Researcher: The target is a SnoaL-like protein from an unclassified Aquimarina.

Target sequence: MKKKPQEVFEDHLKAIEALNPIAVMDNYAADALFVTPEGTYKGKKEILKFYKKILPKLKNFDAKSIRQSMCSNIINLIWFVKNRNVETDIYIIINEKIQYQRCSGIIK

Starting antibody Fv: VH: QVQLQQSGPELVRPGVSVKISCKGSGYTFTRHDIHWVKQSHAESLEWIGVIIRIMDVTNYNQKFKDKATMTVDISSSTAYLELARLTSEDSAIYYCARSGRFTNVIAYWGQGTLVTVSS VL: DIVMTQTPKFLLVSAGDKVTITCKASQSIGRKLTWYQQKPGQSPKLLIYYASSRAAGVPDRFTGSGYGTDFTFTISTVQAEDLAVYFCQQHNSEPLTFGGGTKVEIK

Computed backbone of the complex, before any changes:
Amino acid sequence: MKKKPQEVFEDHLKAIEALNPIAVMDNYAADALFVTPEGTYKGKKEILKFYKKILPKLKNFDAKSIRQSMCSNIINLIWFVKNRNVETDIYIIINEKIQYQRCSGIIK
Amino acid sequence: QVQLQQSGPELVRPGVSVKISCKGSGYTFTRHDIHWVKQSHAESLEWIGVIIRIMDVTNYNQKFKDKATMTVDISSSTAYLELARLTSEDSAIYYCARSGRFTNVIAYWGQGTLVTVSS
Amino acid sequence: DIVMTQTPKFLLVSAGDKVTITCKASQSIGRKLTWYQQKPGQSPKLLIYYASSRAAGVPDRFTGSGYGTDFTFTISTVQAEDLAVYFCQQHNSEPLTFGGGTKVEIK
């Protein structure tokens, strides 16, 4: 059966919870685009480099997801960073993969 | 090897309070939400509330707001549930449980603490 | 509060039978529905989350499906060790609420 967009996104959250960059990449399209305030990562190789840097920091960083909303194949994730910041990520799921992602902030 | 170890059974008289504990190990205690759940009989599970340490929020089910007080001692990685002015309706097994940071799914449960309020 | 109506309340089945349990939510919860197994004398154990995702180590005879308000949990070929009470639970909004449970007995 073809995975629905919300199932792809749920698999993404599971991989993030496990802090596993290889598992995270299983959900991205080969030519996915990830846009951040500090730059754009094009394709799985660049996005993997981002997650290999970020996921170890996330282990010791005070952040959690709050909620998500979805319209068709577009998912909006709202998450909390300790000391006040609410951040958002937008995901567009195409052909059972994350094709486009934009975040409002990154973990430093 | 996430573990939630709860304090032992309590046999108490009506009108007193009881405080039960839940010690977390195998993870960073302050980064995960701790829930409390009441089971008054085999087919009755009720959510009491959650402590969300990352956000400094404690949310109660309205039904329990005048009965239950949830607290945390960070230094001992221990959550507490205090039940006030006990009656026979408070006799139940009480569970602590932990949800994932990003999934928000309760996946780990303590072994439960039996509270018996004798008449 | 979101009311979770779970049916049936009780099933007496033989080993090898198919078990089907349903949960209906009083309003849409998307896919934020979990299924727990509670064996006698034990705490609840997570079987299914996000309506259809099996937790690690859970046998493939346990499946879940549904979205919105109507959810189904199935044990395809029930085994003796599946004797338990099964609960659905929504985590779409607070207060988190549970279904009334289904006691499954094996004759």

Modeller: All structures and effects on binding discussed here are computed, not measured.

Researcher: With each chain numbered sequentially, what does light Y50R do?

Modeller: It is expected to reduce affinity sharply. In CDR-L2, the tyrosine rests against target E10. Arginine forms a salt bridge there and hydrogen-bonds to target Q68, but light R31 loses its own bridge to E10 and sits near the target's positive K4. The arginines may be competing for the same carboxylate. The starting design remains the template.

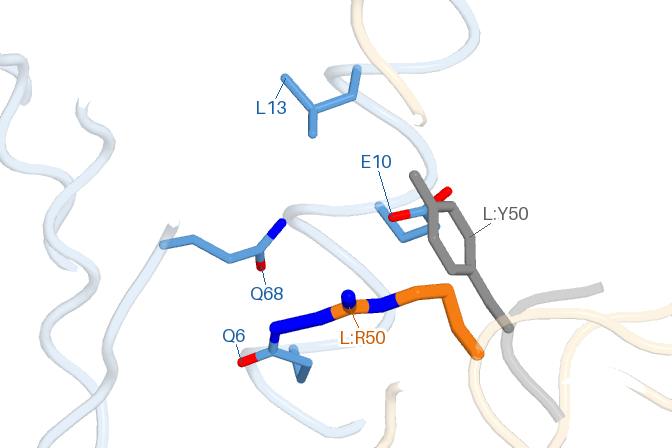
Light Y50R near target E10 and Q68, with the old side chain gray, the new one orange and target residues blue. Throughout, dashed lines are the polar contacts of just the one model drawn; the text follows the consensus of the predictions, so the two can differ.

Researcher: What about heavy R31Y + heavy G100N + light R31S?

Modeller: Computed binding is about level, so the template stays. In CDR-H1, tyrosine replaces the salt bridge to target D62 with packing. In CDR-H3, asparagine leans on target E17, which glycine hardly reaches. In CDR-L1, serine trades salt bridges with target E7 and E10 for hydrogen bonds to Q6 and E10. Gains and losses may cancel.

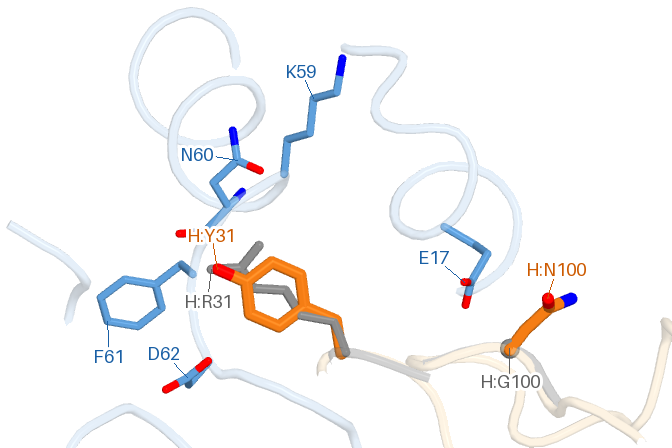
Heavy R31Y + heavy G100N with target E17, N60, F61 and D62.

Researcher: And heavy M55E + heavy G100T + heavy T103H?

Modeller: That comes out far behind in the prediction. In the template, heavy M55 in CDR-H2 lies against target K64 and F80, while heavy T103 contacts target E17. The variant cannot be placed reliably, so its contacts are unknown and no single mutation can be blamed.

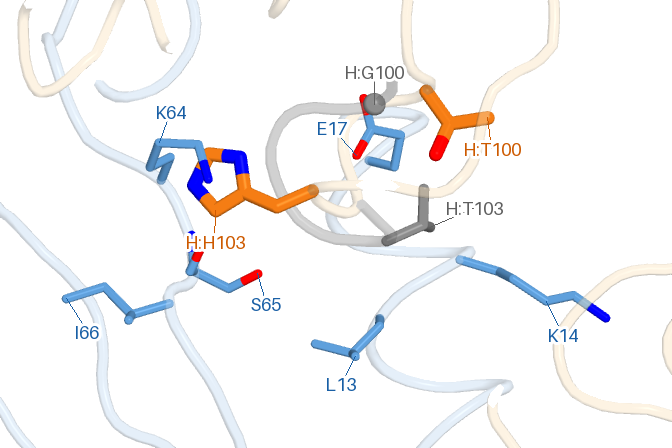
Heavy T103H + heavy G100T overlaid on the template's pose, near target L13, K14 and E17.

Researcher: How does heavy R101Y fare?

Modeller: The modelled interaction gets much weaker. This CDR-H3 arginine hydrogen-bonds to the backbone of target L58, F61 and A63. Its branched guanidinium group can reach several carbonyls at once, which a tyrosine hydroxyl cannot. That is a plausible cause, though the variant's position is uncertain.

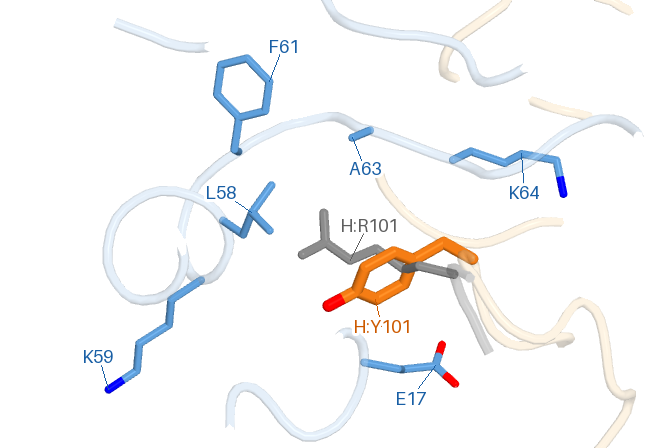
Heavy R101Y with target L58, F61 and A63.

Researcher: The next step is heavy R31Q + heavy I52F + light N92S.

Modeller: Computed binding goes down. Glutamine gives up the salt bridge to target D62 and bonds to the backbone of K59 and F61. Phenylalanine sits against target K64, as isoleucine does, and light position 92 in CDR-L3 has no lasting contact either way. The lost bridge or the bulkier ring could matter, but this step does not separate them.

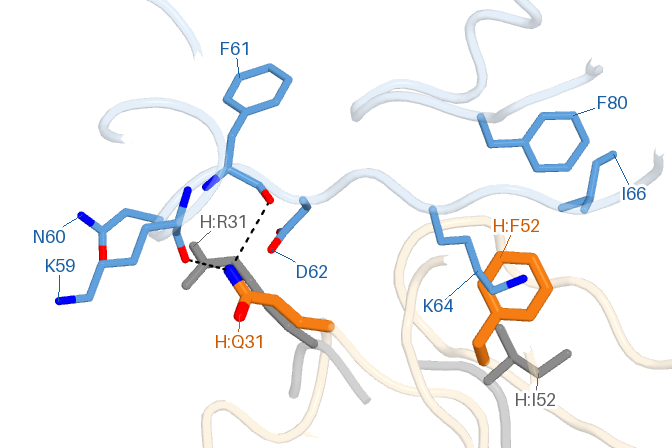
Heavy R31Q + heavy I52F with target K59, F61, D62 and K64.

Researcher: What happens with heavy F102W + light R31V + light Y50Q?

Modeller: A large drop in affinity is expected, and no dependable pose emerges. Heavy F102 normally nestles among target I16, E17, L58, A63 and K64, where tryptophan may be too large. Valine also removes the charge facing target E7 and E10, and glutamine removes the ring against E10. Any of these could contribute.

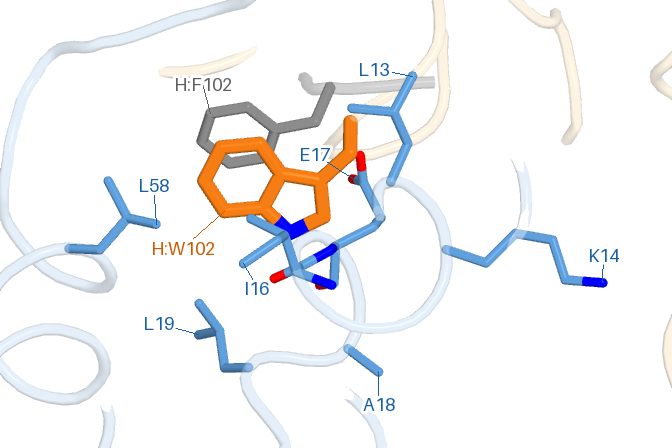
Heavy F102W overlaid on the template's pose, near target I16, E17 and L58.

Researcher: And heavy T103I + light Y50F + light S52K?

Modeller: Computed binding falls steeply. In the template, heavy T103 meets target E17, light Y50 meets target E10, and light S52 just grazes target E7. Each mutation removes a hydroxyl, but with no trustworthy placement for the variant, the contacts do not explain the loss.

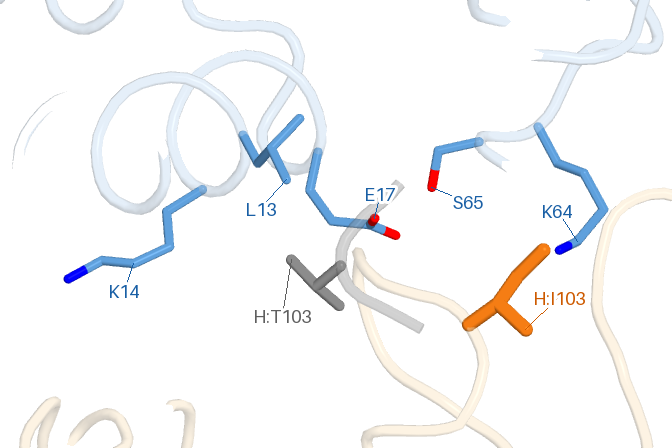
Heavy T103I overlaid on the template's pose, near target L13, K14 and E17.

Researcher: What does heavy I54Q do alone?

Modeller: It weakens the modelled interaction. This CDR-H2 isoleucine fits against target D62, A63, K64 and F80, whereas glutamine keeps only K64 and F80. Heavy I52 and N104 also lose their contacts with target K64. A branched, nonpolar side chain seems to suit this patch better than a flexible amide.

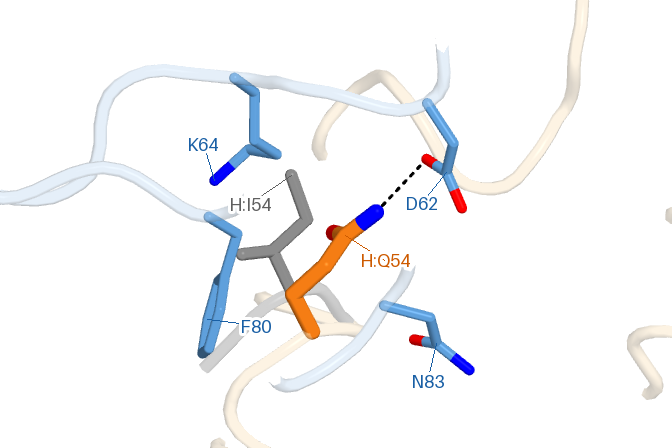
Heavy I54Q near target D62, K64 and F80, with the old binder overlaid on the new pose.

Researcher: How about heavy R31Q + light A51V + light S52D?

Modeller: It comes out ahead in the prediction and becomes the template. Glutamine replaces the salt bridge to target D62 with a hydrogen bond and bonds to the backbone of N60 and F61. Light position 51 makes no stable contact before or after, and light D52 brings a negative charge near target E7, normally a drawback. The contacts do not clearly explain the gain, and heavy R31Q also appears in an earlier losing combination, so the credit belongs to the set.

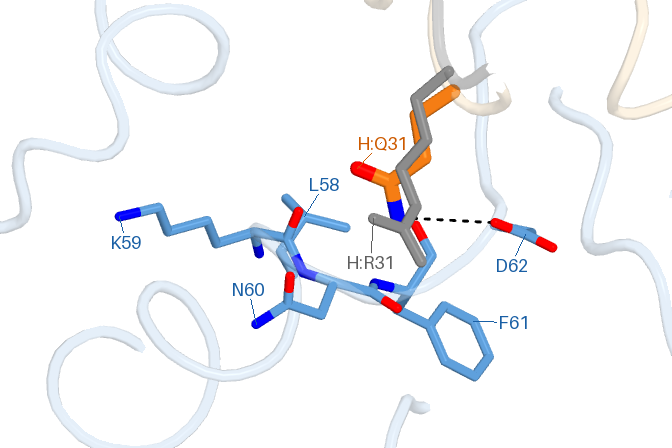
Heavy R31Q with target N60, F61 and D62.

Researcher: What does heavy G100T do on that template?

Modeller: It is expected to enhance affinity, and it is carried forward. Threonine presses against target E17, which glycine only brushes, and heavy T103 gains contact with target L13. Closer packing along this helix probably outweighs the hydrogen bonds heavy Q31 loses to target N60 and D62. The same mutation belongs to an earlier combination that falls far behind, so a losing set need not condemn each member.

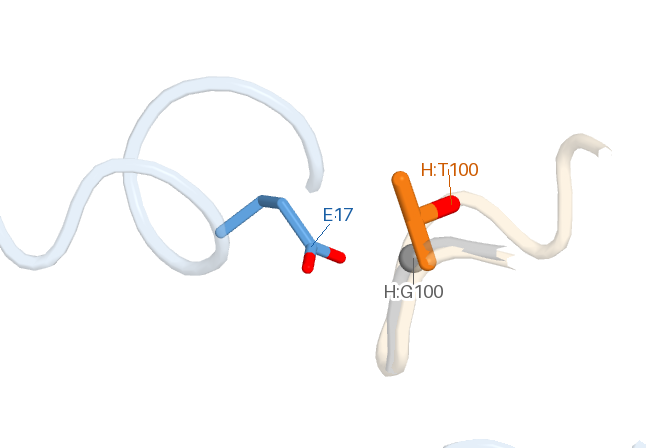
Heavy G100T beside target E17.

Researcher: Next is heavy M55L + heavy F102Y + light R31L.

Modeller: The modelled interaction gets far weaker, and the binding geometry is unresolved. Heavy M55 touches target I66 and F80 in the current template, and leucine changes that shape. Tyrosine adds a hydroxyl to the ring beside target I16 and L58, while light L31 cannot form salt bridges. Their separate effects are unknown.

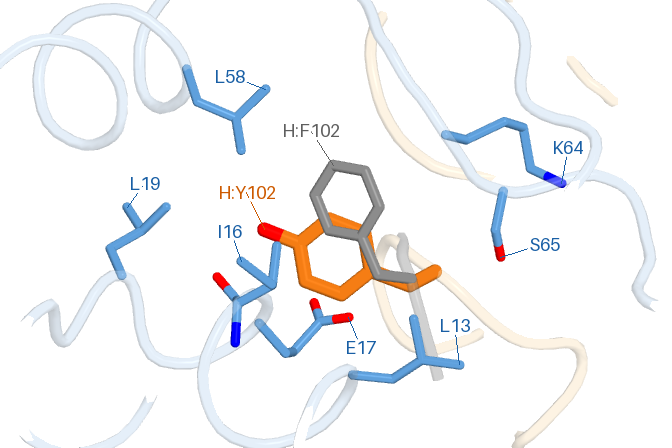
Heavy F102Y overlaid on the template's pose, near target I16, E17 and L58.

Researcher: What about heavy R101L?

Modeller: Computed binding goes down sharply. Leucine keeps the main-chain hydrogen bonds to target E17 and S65 and touches K64, but the bonds to the backbone of L58, F61 and A63 disappear. Together with the tyrosine result, this suggests that hydrophobic bulk cannot replace arginine's hydrogen-bond donors.

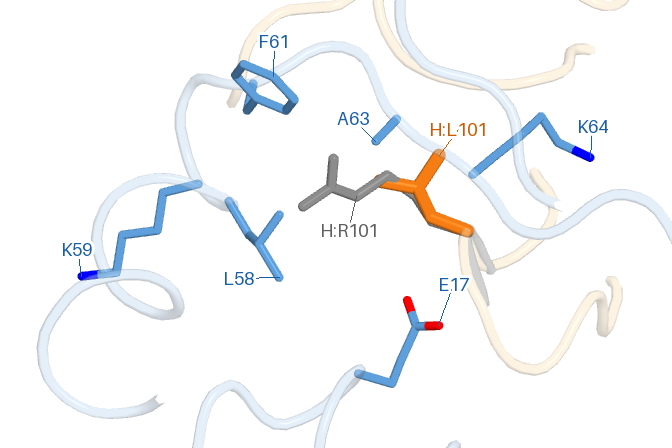
Heavy R101L with target L58, F61, A63 and K64.

Researcher: And light R31G?

Modeller: It lands far behind the template in the prediction. Arginine lies along target Q6, E7 and E10 and pairs with the glutamates, while glycine scarcely reaches Q6. Serine here is tolerated in an earlier combination, where it makes hydrogen bonds, so losing polar contact altogether may matter more than losing the charge.

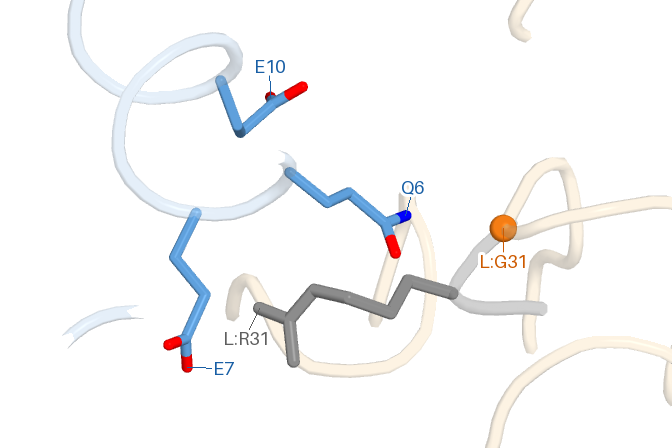
Light R31G with target Q6, E7 and E10.

Researcher: How does heavy Q31L compare?

Modeller: Predicted affinity is essentially unchanged, and the template keeps glutamine. Leucine exchanges hydrogen bonds to the backbone of target K59 and F61 for packing against N60, while still touching D62. Heavy T28 and R101 gain hydrogen bonds to target N60 and K59 respectively, which may compensate.

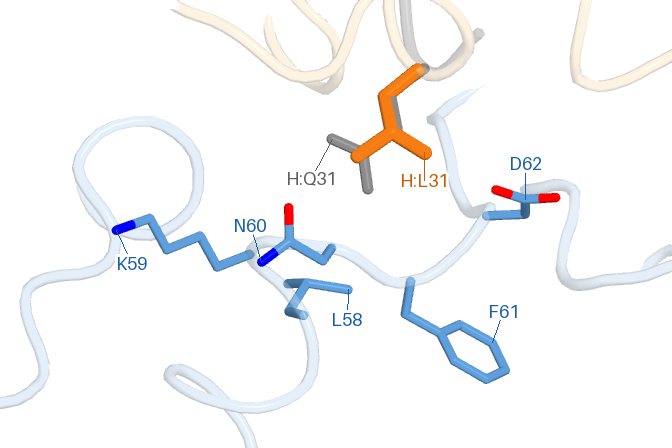
Heavy Q31L with target K59, N60, F61 and D62.

Researcher: What does heavy N104W do?

Modeller: It is expected to reduce affinity. This CDR-H3 asparagine hydrogen-bonds to the side chain and backbone of target S65. Tryptophan loses those bonds and only skims target K64, suggesting that a compact polar group suits this strand better than a large ring.

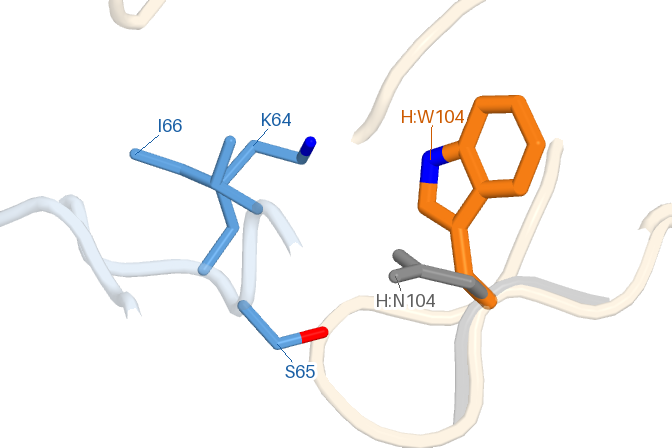
Heavy N104W with target K64, S65 and I66.

Researcher: Which design is best overall?

Modeller: The one carrying heavy R31Q + heavy G100T + light A51V + light S52D. It comes out far ahead of the start in the prediction, with a confidently modelled interface.

Its sequence: VH: QVQLQQSGPELVRPGVSVKISCKGSGYTFTQHDIHWVKQSHAESLEWIGVIIRIMDVTNYNQKFKDKATMTVDISSSTAYLELARLTSEDSAIYYCARSTRFTNVIAYWGQGTLVTVSS VL: DIVMTQTPKFLLVSAGDKVTITCKASQSIGRKLTWYQQKPGQSPKLLIYYVDSRAAGVPDRFTGSGYGTDFTFTISTVQAEDLAVYFCQQHNSEPLTFGGGTKVEIK

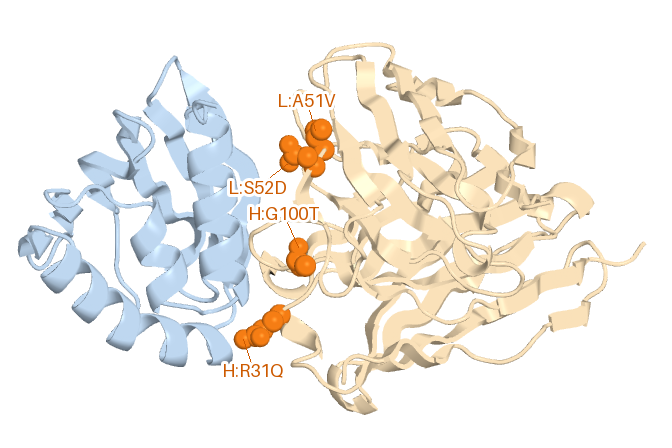
The whole final complex, with the target pale blue, the binder pale orange and side chains that differ from the start as orange spheres.

Researcher: What does this target want from a binder?

Modeller: The predictions favor a CDR-H3 that spans the target's helix around E17 and strand around S65. That means threonine at heavy 100 for packing, arginine at heavy 101 for backbone hydrogen bonds, and a compact amide at heavy 104. Phenylalanine at heavy 102 looks worth keeping, although its replacements appear only in combinations.

Around that core, they favor nonpolar heavy I54 against target F80, light Y50 against target E10, and polar contact from light 31, where arginine pairs with target E7 and E10. Heavy D33 bridges to target K64 but is never varied. Heavy 31 is more forgiving, and light V51 and D52 are supported only as part of a set.

The mutations to avoid, on these predictions, are leucine or tyrosine at heavy 101, tryptophan at heavy 104, glutamine at heavy 54, glycine at light 31 and arginine at light 50.